# Designing an antibody Fv against diphthamide biosynthesis protein 3

Target sequence: MTVFHDEVEIEDFEYDEETETYYFPCPCGDRFAITKEDLENGEEVATCPSCSLIVKVIYDKEQFMCGEVIEAPKTSENKLELAQS

Starting heavy and light chains, each numbered sequentially: VH: EVKLVESEGGLVQPGSSMKFSCTASGFTFDSAMMAWVRQVPGKGLEWVANILYNGSRIDYLDSLKSRFIISRDNAKNILYLQMSSLKSEDTATYYCARVDLDRSSYYWGQGTTLTVSS VL: DIVMTQSQKFMSTSVGDRVSVTCKASQNIRYFLAWYQQKPGQSPKALIYSATNRLSGVPDRFTGSGSGTDFTLTINNVQSEDLAYFCQQLYSVPLTFGGGTKLEIK

Backbone model:
Amino acid sequence: MTVFHDEVEIEDFEYDEETETYYFPCPCGDRFAITKEDLENGEEVATCPSCSLIVKVIYDKEQFMCGEVIEAPKTSENKLELAQS
Amino acid sequence: EVKLVESEGGLVQPGSSMKFSCTASGFTFDSAMMAWVRQVPGKGLEWVANILYNGSRIDYLDSLKSRFIISRDNAKNILYLQMSSLKSEDTATYYCARVDLDRSSYYWGQGTTLTVSS
Amino acid sequence: DIVMTQSQKFMSTSVGDRVSVTCKASQNIRYFLAWYQQKPGQSPKALIYSATNRLSGVPDRFTGSGSGTDFTLTINNVQSEDLAYFCQQLYSVPLTFGGGTKLEIK
Repeated sequence: MTVFHDEVEIEDFEYDEETETYYFPCPCGDRFAITKEDLENGEEVATCPSCSLIVKVIYDKEQFMCGEVIEAPKTSENKLELAQS
Repeated sequence: EVKLVESEGGLVQPGSSMKFSCTASGFTFDSAMMAWVRQVPGKGLEWVANILYNGSRIDYLDSLKSRFIISRDNAKNILYLQMSSLKSEDTATYYCARVDLDRSSYYWGQGTTLTVSS
Repeated sequence: DIVMTQSQKFMSTSVGDRVSVTCKASQNIRYFLAWYQQKPGQSPKALIYSATNRLSGVPDRFTGSGSGTDFTLTINNVQSEDLAYFCQQLYSVPLTFGGGTKLEIK
């Protein structure tokens, strides 16, 4: 059974537009990271690259779905196409 | 049983250097994040530094990072704190600690006292 | 840096009483808060991790509560050896401590 350090809503992450990556502080001094592309692909796990702790990311997958057609008329890729949702 | 034993403290003059060691047993040292914390008599605790299990990430209290160096020897299960240019405000009890990231808490050593006085 | 504030430096109480020690964080730290007890001449000992969970061997008269920015350690049936209590945030580096609360037993 996977044991998460935390389950964190995506709204609580800090987004970096340059890297297109969401960050959340890790107590080891580094940051948990998950990319916009990962979220668009349905990924739910952000990993700390230094200590390998993991957090589960809670988000609305429709908000991050990009390029995947679930149901018209979702077209919300203004920055986040529907598939990224 | 987890056990953390700091080296003997001492009395030193301002401007001096000192190195503390912390001998660890009762757990897998090379898988554990470690820390130093200090306590001035009658005052609260002050986080000094953390070091990741493999030494690849080190963080210091900003005010100390020019003078303090944390390091570890995983073959000997020893954590170190090298302190230079010591000042009277560095007078404190220094604790070695194991950082439990899963349970978000510290396991503390016995403590060792540094006195910096002229 | 996240500032942890324990507004009561000293609290007067009696053996058998129920007391609440508070800790406030300067920003949301979720539940990444530990409580420690320190007796004179001894190193701190962890009581509570992740705001509400007792470590193994800690009596159930110690209860942690709260999340976000406001945290409380409740001590039921205060005993003569209950002396000083510190909180620590383990949300982000530097992993800062509260200033401590000392119980003065009458």

All structures and binding effects here are computational predictions, and none is an experimental measurement.

## Heavy L52H + R57K

What happens when both CDR-H2 residues change?

Result: The modelled interface deteriorates sharply. In the starting design, heavy Leu52 rests against target Ser50 and Cys51, while heavy Arg57 touches Cys28, Gly29, Asp30 and Ser50 and hydrogen-bonds to the Gly29 backbone. The mutant has no reliable pose, and neither mutation can be blamed individually.

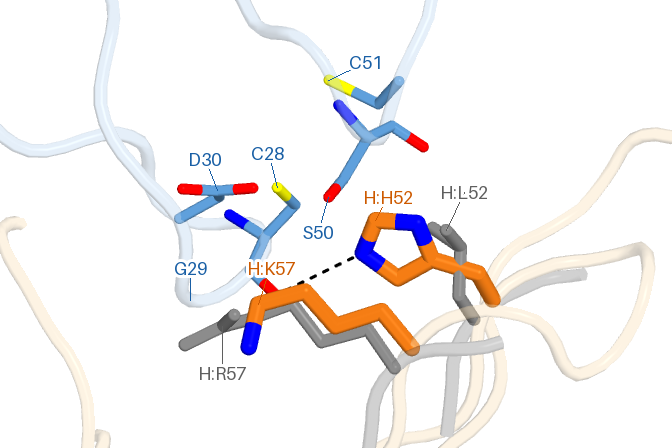
Heavy L52H + R57K near target Cys28, Gly29, Asp30, Ser50 and Cys51, with old side chains gray, new ones orange and target residues blue. Throughout, dashed lines are the polar contacts of just the one model drawn; the text follows the consensus of the predictions, so the two can differ.

## Light Y91N

How does asparagine fare at this CDR-L3 position?

Result: The modelled interface is far worse. Light Tyr91 lies against target Phe24 and Pro25, whereas the mutant cannot be placed confidently. A small amide probably cannot cover this nonpolar patch.

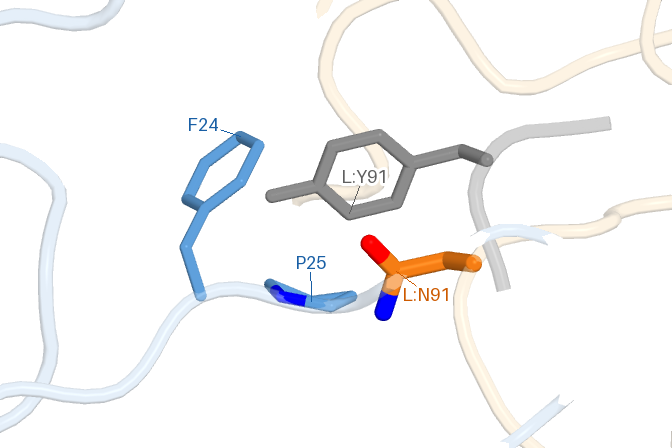
Light Y91N beside target Phe24 and Pro25.

## Light F32I

What does a branched side chain do in CDR-L1?

Result: The modelled interface holds about level, and the incumbent stays. Light Phe32 contacts target His5 and Asp6, but isoleucine only grazes Asp6. A new hydrogen bond from the heavy Leu101 backbone to target His5 may compensate.

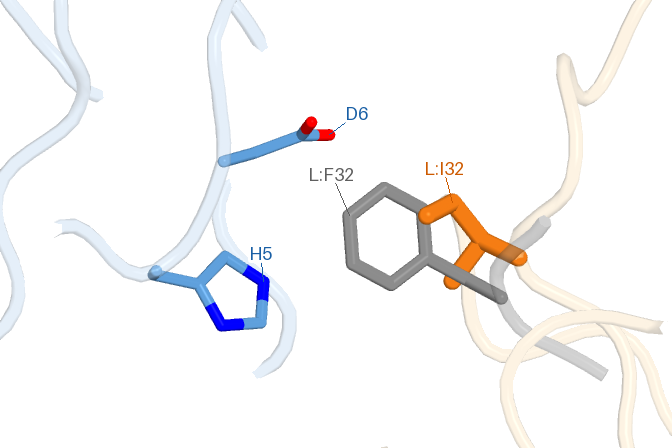
Light F32I beside target His5 and Asp6.

## Light Y91S

What follows from serine at position 91?

Result: Again the modelled interface deteriorates greatly, with no trustworthy pose. Serine retains a hydroxyl but lacks the ring, suggesting that target Phe24 and Pro25 need tyrosine's broad surface.

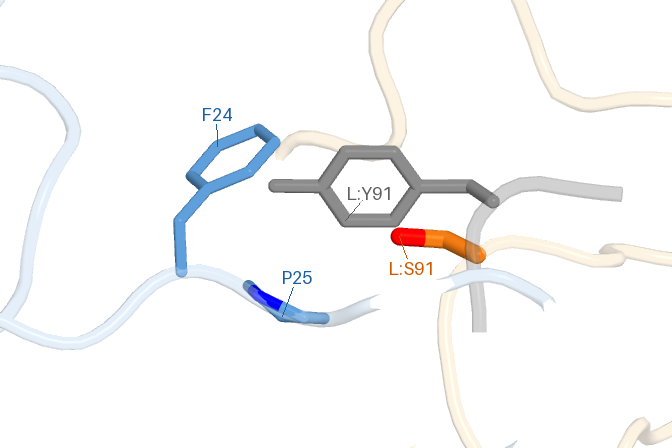
Light Y91S beside target Phe24 and Pro25.

## Light S92E

How does an acid in CDR-L3 affect the complex?

Result: The modelled interface improves, making this mutant the incumbent. Light Glu92 touches target Pro25 just as serine does, and light Arg30 loses contact with target Phe24. These contacts do not explain the gain.

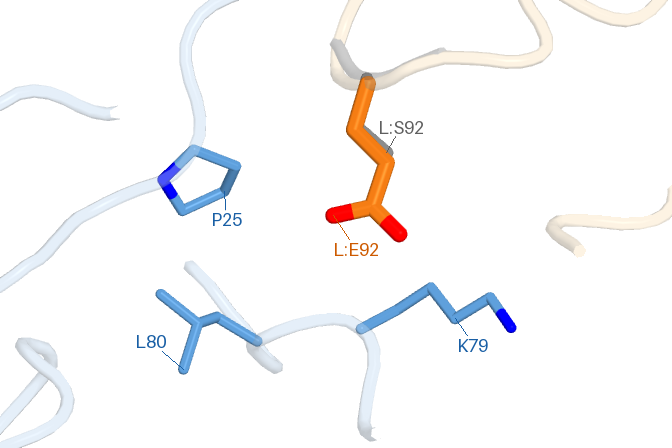
Light S92E with target Pro25, Lys79 and Leu80, the old binder overlaid on the new pose.

## Heavy S31D + light F32H

What comes of changing CDR-H1 and CDR-L1 together?

Result: The modelled interface improves greatly, and both mutations carry forward. Light His32 keeps phenylalanine's contacts with target His5 and Asp6 and adds a hydrogen bond to Asp6. Light Leu95 also gains contact with target Pro27. Heavy residue 31 has no stable target contact before or after. A polar ring plausibly suits this polar patch, but the pairing leaves the credit unresolved.

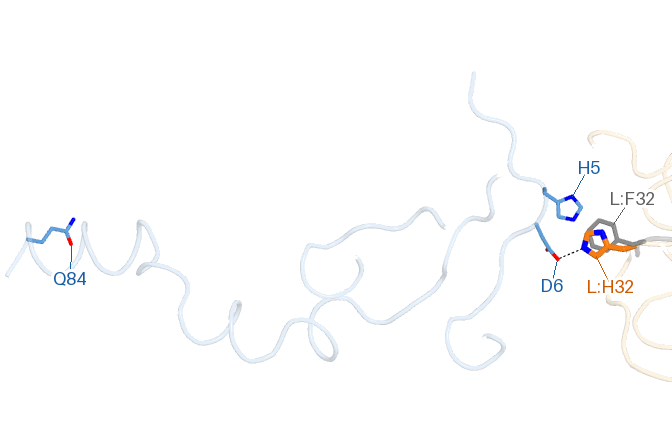
Light F32H with target His5, Asp6 and Gln84.

## Light L90Y

What does tyrosine do at this CDR-L3 position?

Result: A large deterioration follows in the modelled interface. Light Leu90 only brushes target Pro27, and tyrosine makes no steady contact. The pose shifts: heavy Tyr53 gains contacts with target Cys51 and Ser52, but light Arg30 loses its packing on target Asp6 and its hydrogen bond to the Glu7 backbone. Leucine may help shape the binding loops.

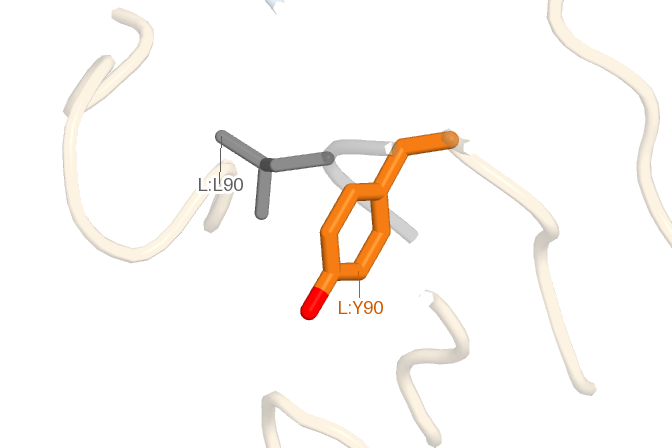
Light L90Y, with no target residue close enough to draw.

## Heavy R57Y + light L95I

How does this CDR-H2 and CDR-L3 pair fare?

Result: The modelled interface deteriorates markedly. Heavy Tyr57 preserves arginine's contacts with target Gly29, Asp30 and Ser50, even adding a hydrogen bond to the Asp30 backbone. Light Ile95 barely reaches target Pro27, which leucine packs against. Losing the positive charge near Asp30 or loosening the fit at Pro27 could each outweigh the added bond.

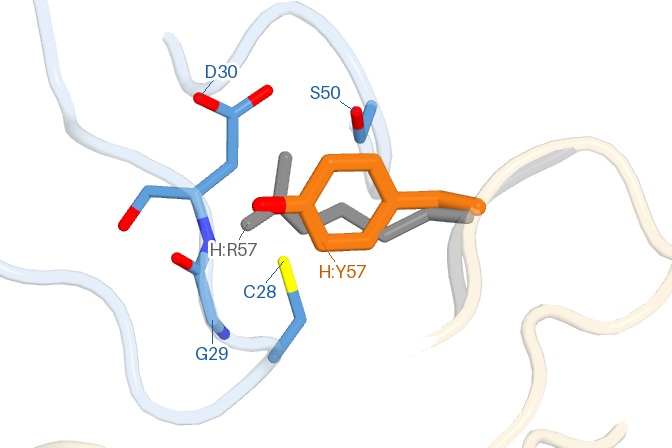
Heavy R57Y with target Cys28, Gly29, Asp30 and Ser50, the old binder overlaid on the new pose.

## Heavy L52R + light E92D

What do arginine in CDR-H2 and a shorter acid in CDR-L3 bring?

Result: The modelled interface deteriorates. Heavy Arg52 keeps leucine's contact with target Ser50 but trades Cys51 for Cys28, hydrogen-bonding to its backbone. Light Asp92 still touches target Pro25. Leucine may fit Cys51 better, though either mutation could be responsible.

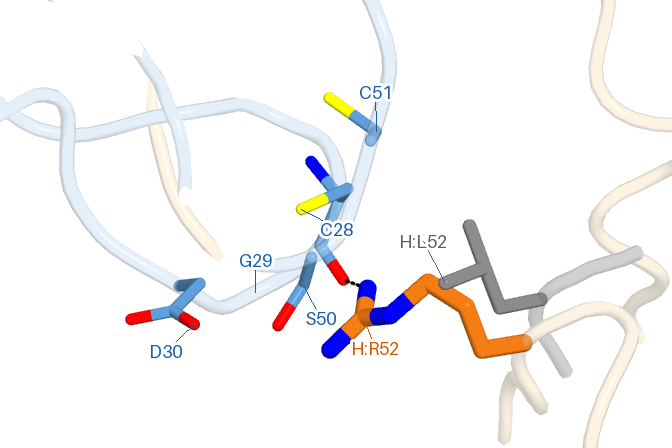
Heavy L52R near target Cys28, Gly29, Asp30, Ser50 and Cys51.

## Heavy R103I

What happens when a CDR-H3 charge gives way to a hydrocarbon?

Result: This mutant improves the modelled interface and becomes the incumbent. Heavy Arg103 has no lasting target contact, whereas isoleucine nestles against target Pro27, Cys28 and Leu53. Heavy Leu101 releases Leu53, while heavy Asp102 gains packing and hydrogen bonds with target His5. Matching a nonpolar side chain to a nonpolar patch probably drives the gain.

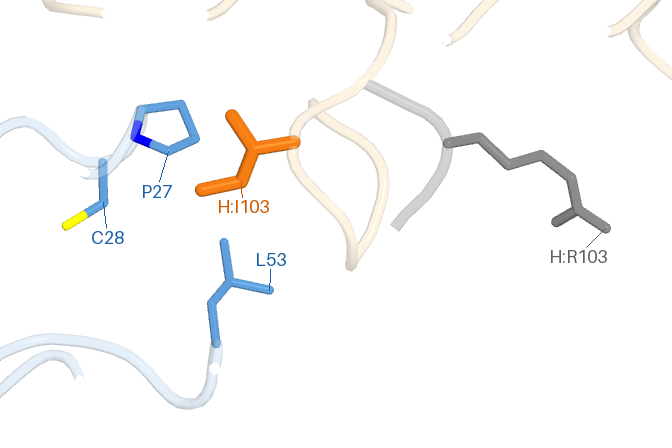
Heavy R103I with target Pro27, Cys28 and Leu53, the old binder overlaid on the new pose.

## Heavy M33N

How does an amide in CDR-H1 compare with methionine?

Result: The modelled interface is worse than the incumbent's. Heavy Met33 touches target Cys28, while the shorter, polar asparagine apparently cannot fill its place. Heavy Asn50 gains a hydrogen bond to the Cys28 backbone, but heavy Leu52 loses target Cys51 and heavy Asp102 loosens its hold on target His5.

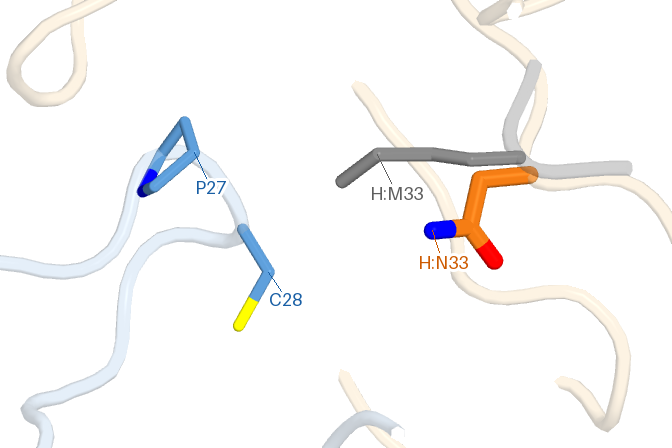
Heavy M33N beside target Pro27 and Cys28.

## Light R30Y

What changes with an aromatic residue at this CDR-L1 position?

Result: The modelled interface deteriorates steeply. Light Arg30 forms salt bridges with target Asp6 and Asp12, hydrogen-bonds to the Glu7 backbone and contacts Phe24. Tyrosine merely rests against Asp12 and Phe24. Heavy Arg57 also loses a salt bridge with target Asp30. The acidic patch appears to need a positive partner.

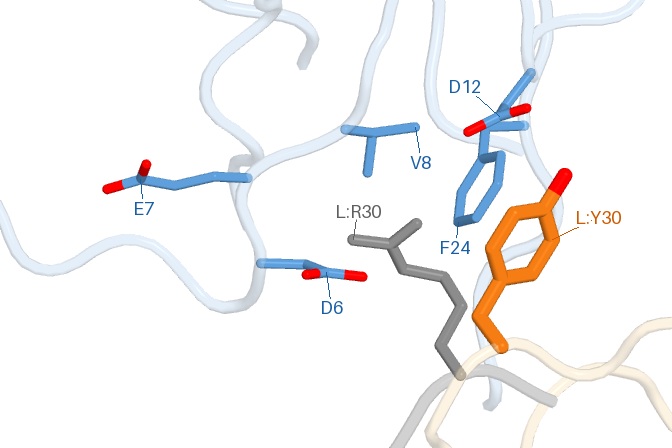
Light R30Y among target Asp6, Glu7, Val8, Asp12 and Phe24.

## Light L90I

Does swapping leucine for its isomer matter?

Result: The modelled interface deteriorates, though less than with tyrosine. Both isomers only skim target Pro27. Elsewhere, heavy Leu101 gains contacts, while heavy Leu52 loses target Cys51 and heavy Arg57 loses target Ser50. Both mutations at position 90 thus point to an indirect role for leucine's shape.

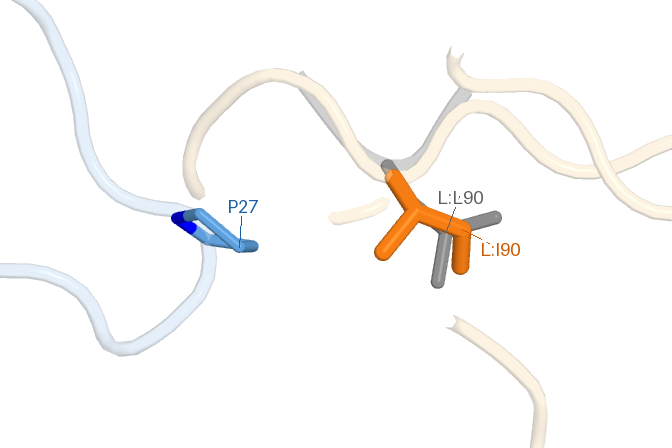
Light L90I near target Pro27.

## Light Y91H

How does a different ring perform at position 91?

Result: Deterioration of the modelled interface is large. Histidine keeps tyrosine's contact with target Phe24 but loses Pro25, and heavy Arg57's salt bridge to target Asp30 disappears. Together with asparagine and serine, this suggests that only a large ring spans both Phe24 and Pro25.

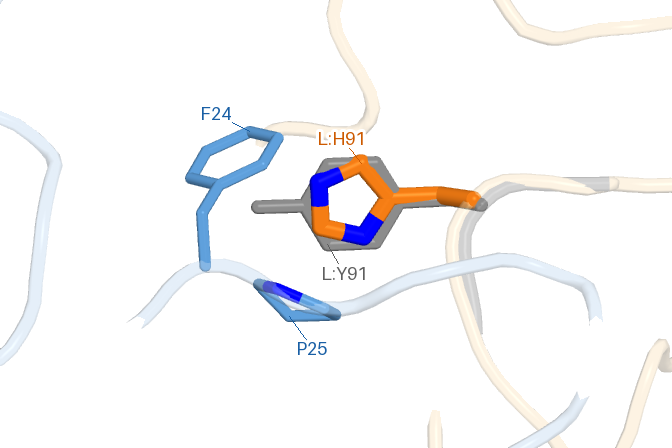
Light Y91H beside target Phe24 and Pro25.

## Heavy S56T + light L95E

What do threonine in CDR-H2 and glutamate in CDR-L3 do together?

Result: The modelled interface deteriorates, so the incumbent stands. Heavy Thr56 loses serine's faint contact with target Ser50, and light Glu95 hardly touches target Pro27. Heavy Asp102 also loses its hydrogen bonds to target His5. A charge probably suits proline less well than leucine does, but neither mutation is tested alone.

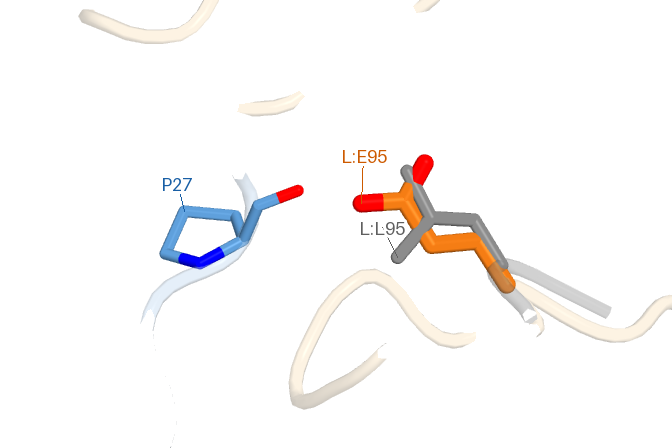
Light L95E beside target Pro27.

## What this target wants from a binder

The best design carries heavy S31D + R103I and light F32H + S92E. Its modelled interface is confidently predicted and far better than the starting one.

Final sequences: VH: EVKLVESEGGLVQPGSSMKFSCTASGFTFDDAMMAWVRQVPGKGLEWVANILYNGSRIDYLDSLKSRFIISRDNAKNILYLQMSSLKSEDTATYYCARVDLDISSYYWGQGTTLTVSS VL: DIVMTQSQKFMSTSVGDRVSVTCKASQNIRYHLAWYQQKPGQSPKALIYSATNRLSGVPDRFTGSGSGTDFTLTINNVQSEDLAYFCQQLYEVPLTFGGGTKLEIK

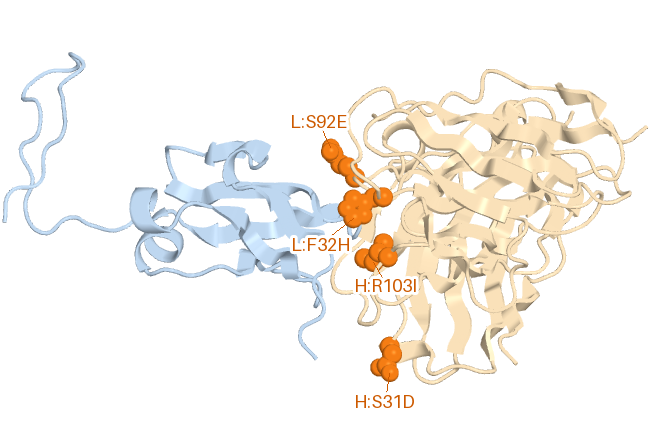
The final complex, with the target pale blue, the binder pale orange and side chains that differ from the start as orange spheres.

At the target's polar patch, the predictions favor light Arg30 for its positive charge beside Asp6 and Asp12, with light Tyr31, light His32 and heavy Asp102 supplying hydrogen bonds around His5 and Asp6.

On the nonpolar surface, they favor a large aromatic, light Tyr91, across target Phe24 and Pro25, and hydrophobic heavy Ile103 and Met33 around target Pro27, Cys28 and Leu53. On weaker evidence from paired mutations, they also favor light Leu95 at target Pro27, heavy Leu52 at target Cys51 and heavy Arg57 at target Asp30. Light Glu92 is preferred to serine for reasons that remain unclear.

The predictions argue against shrinking light Tyr91, removing the charge of light Arg30, putting a short polar residue in place of heavy Met33, or reshaping light Leu90, however little it touches the target.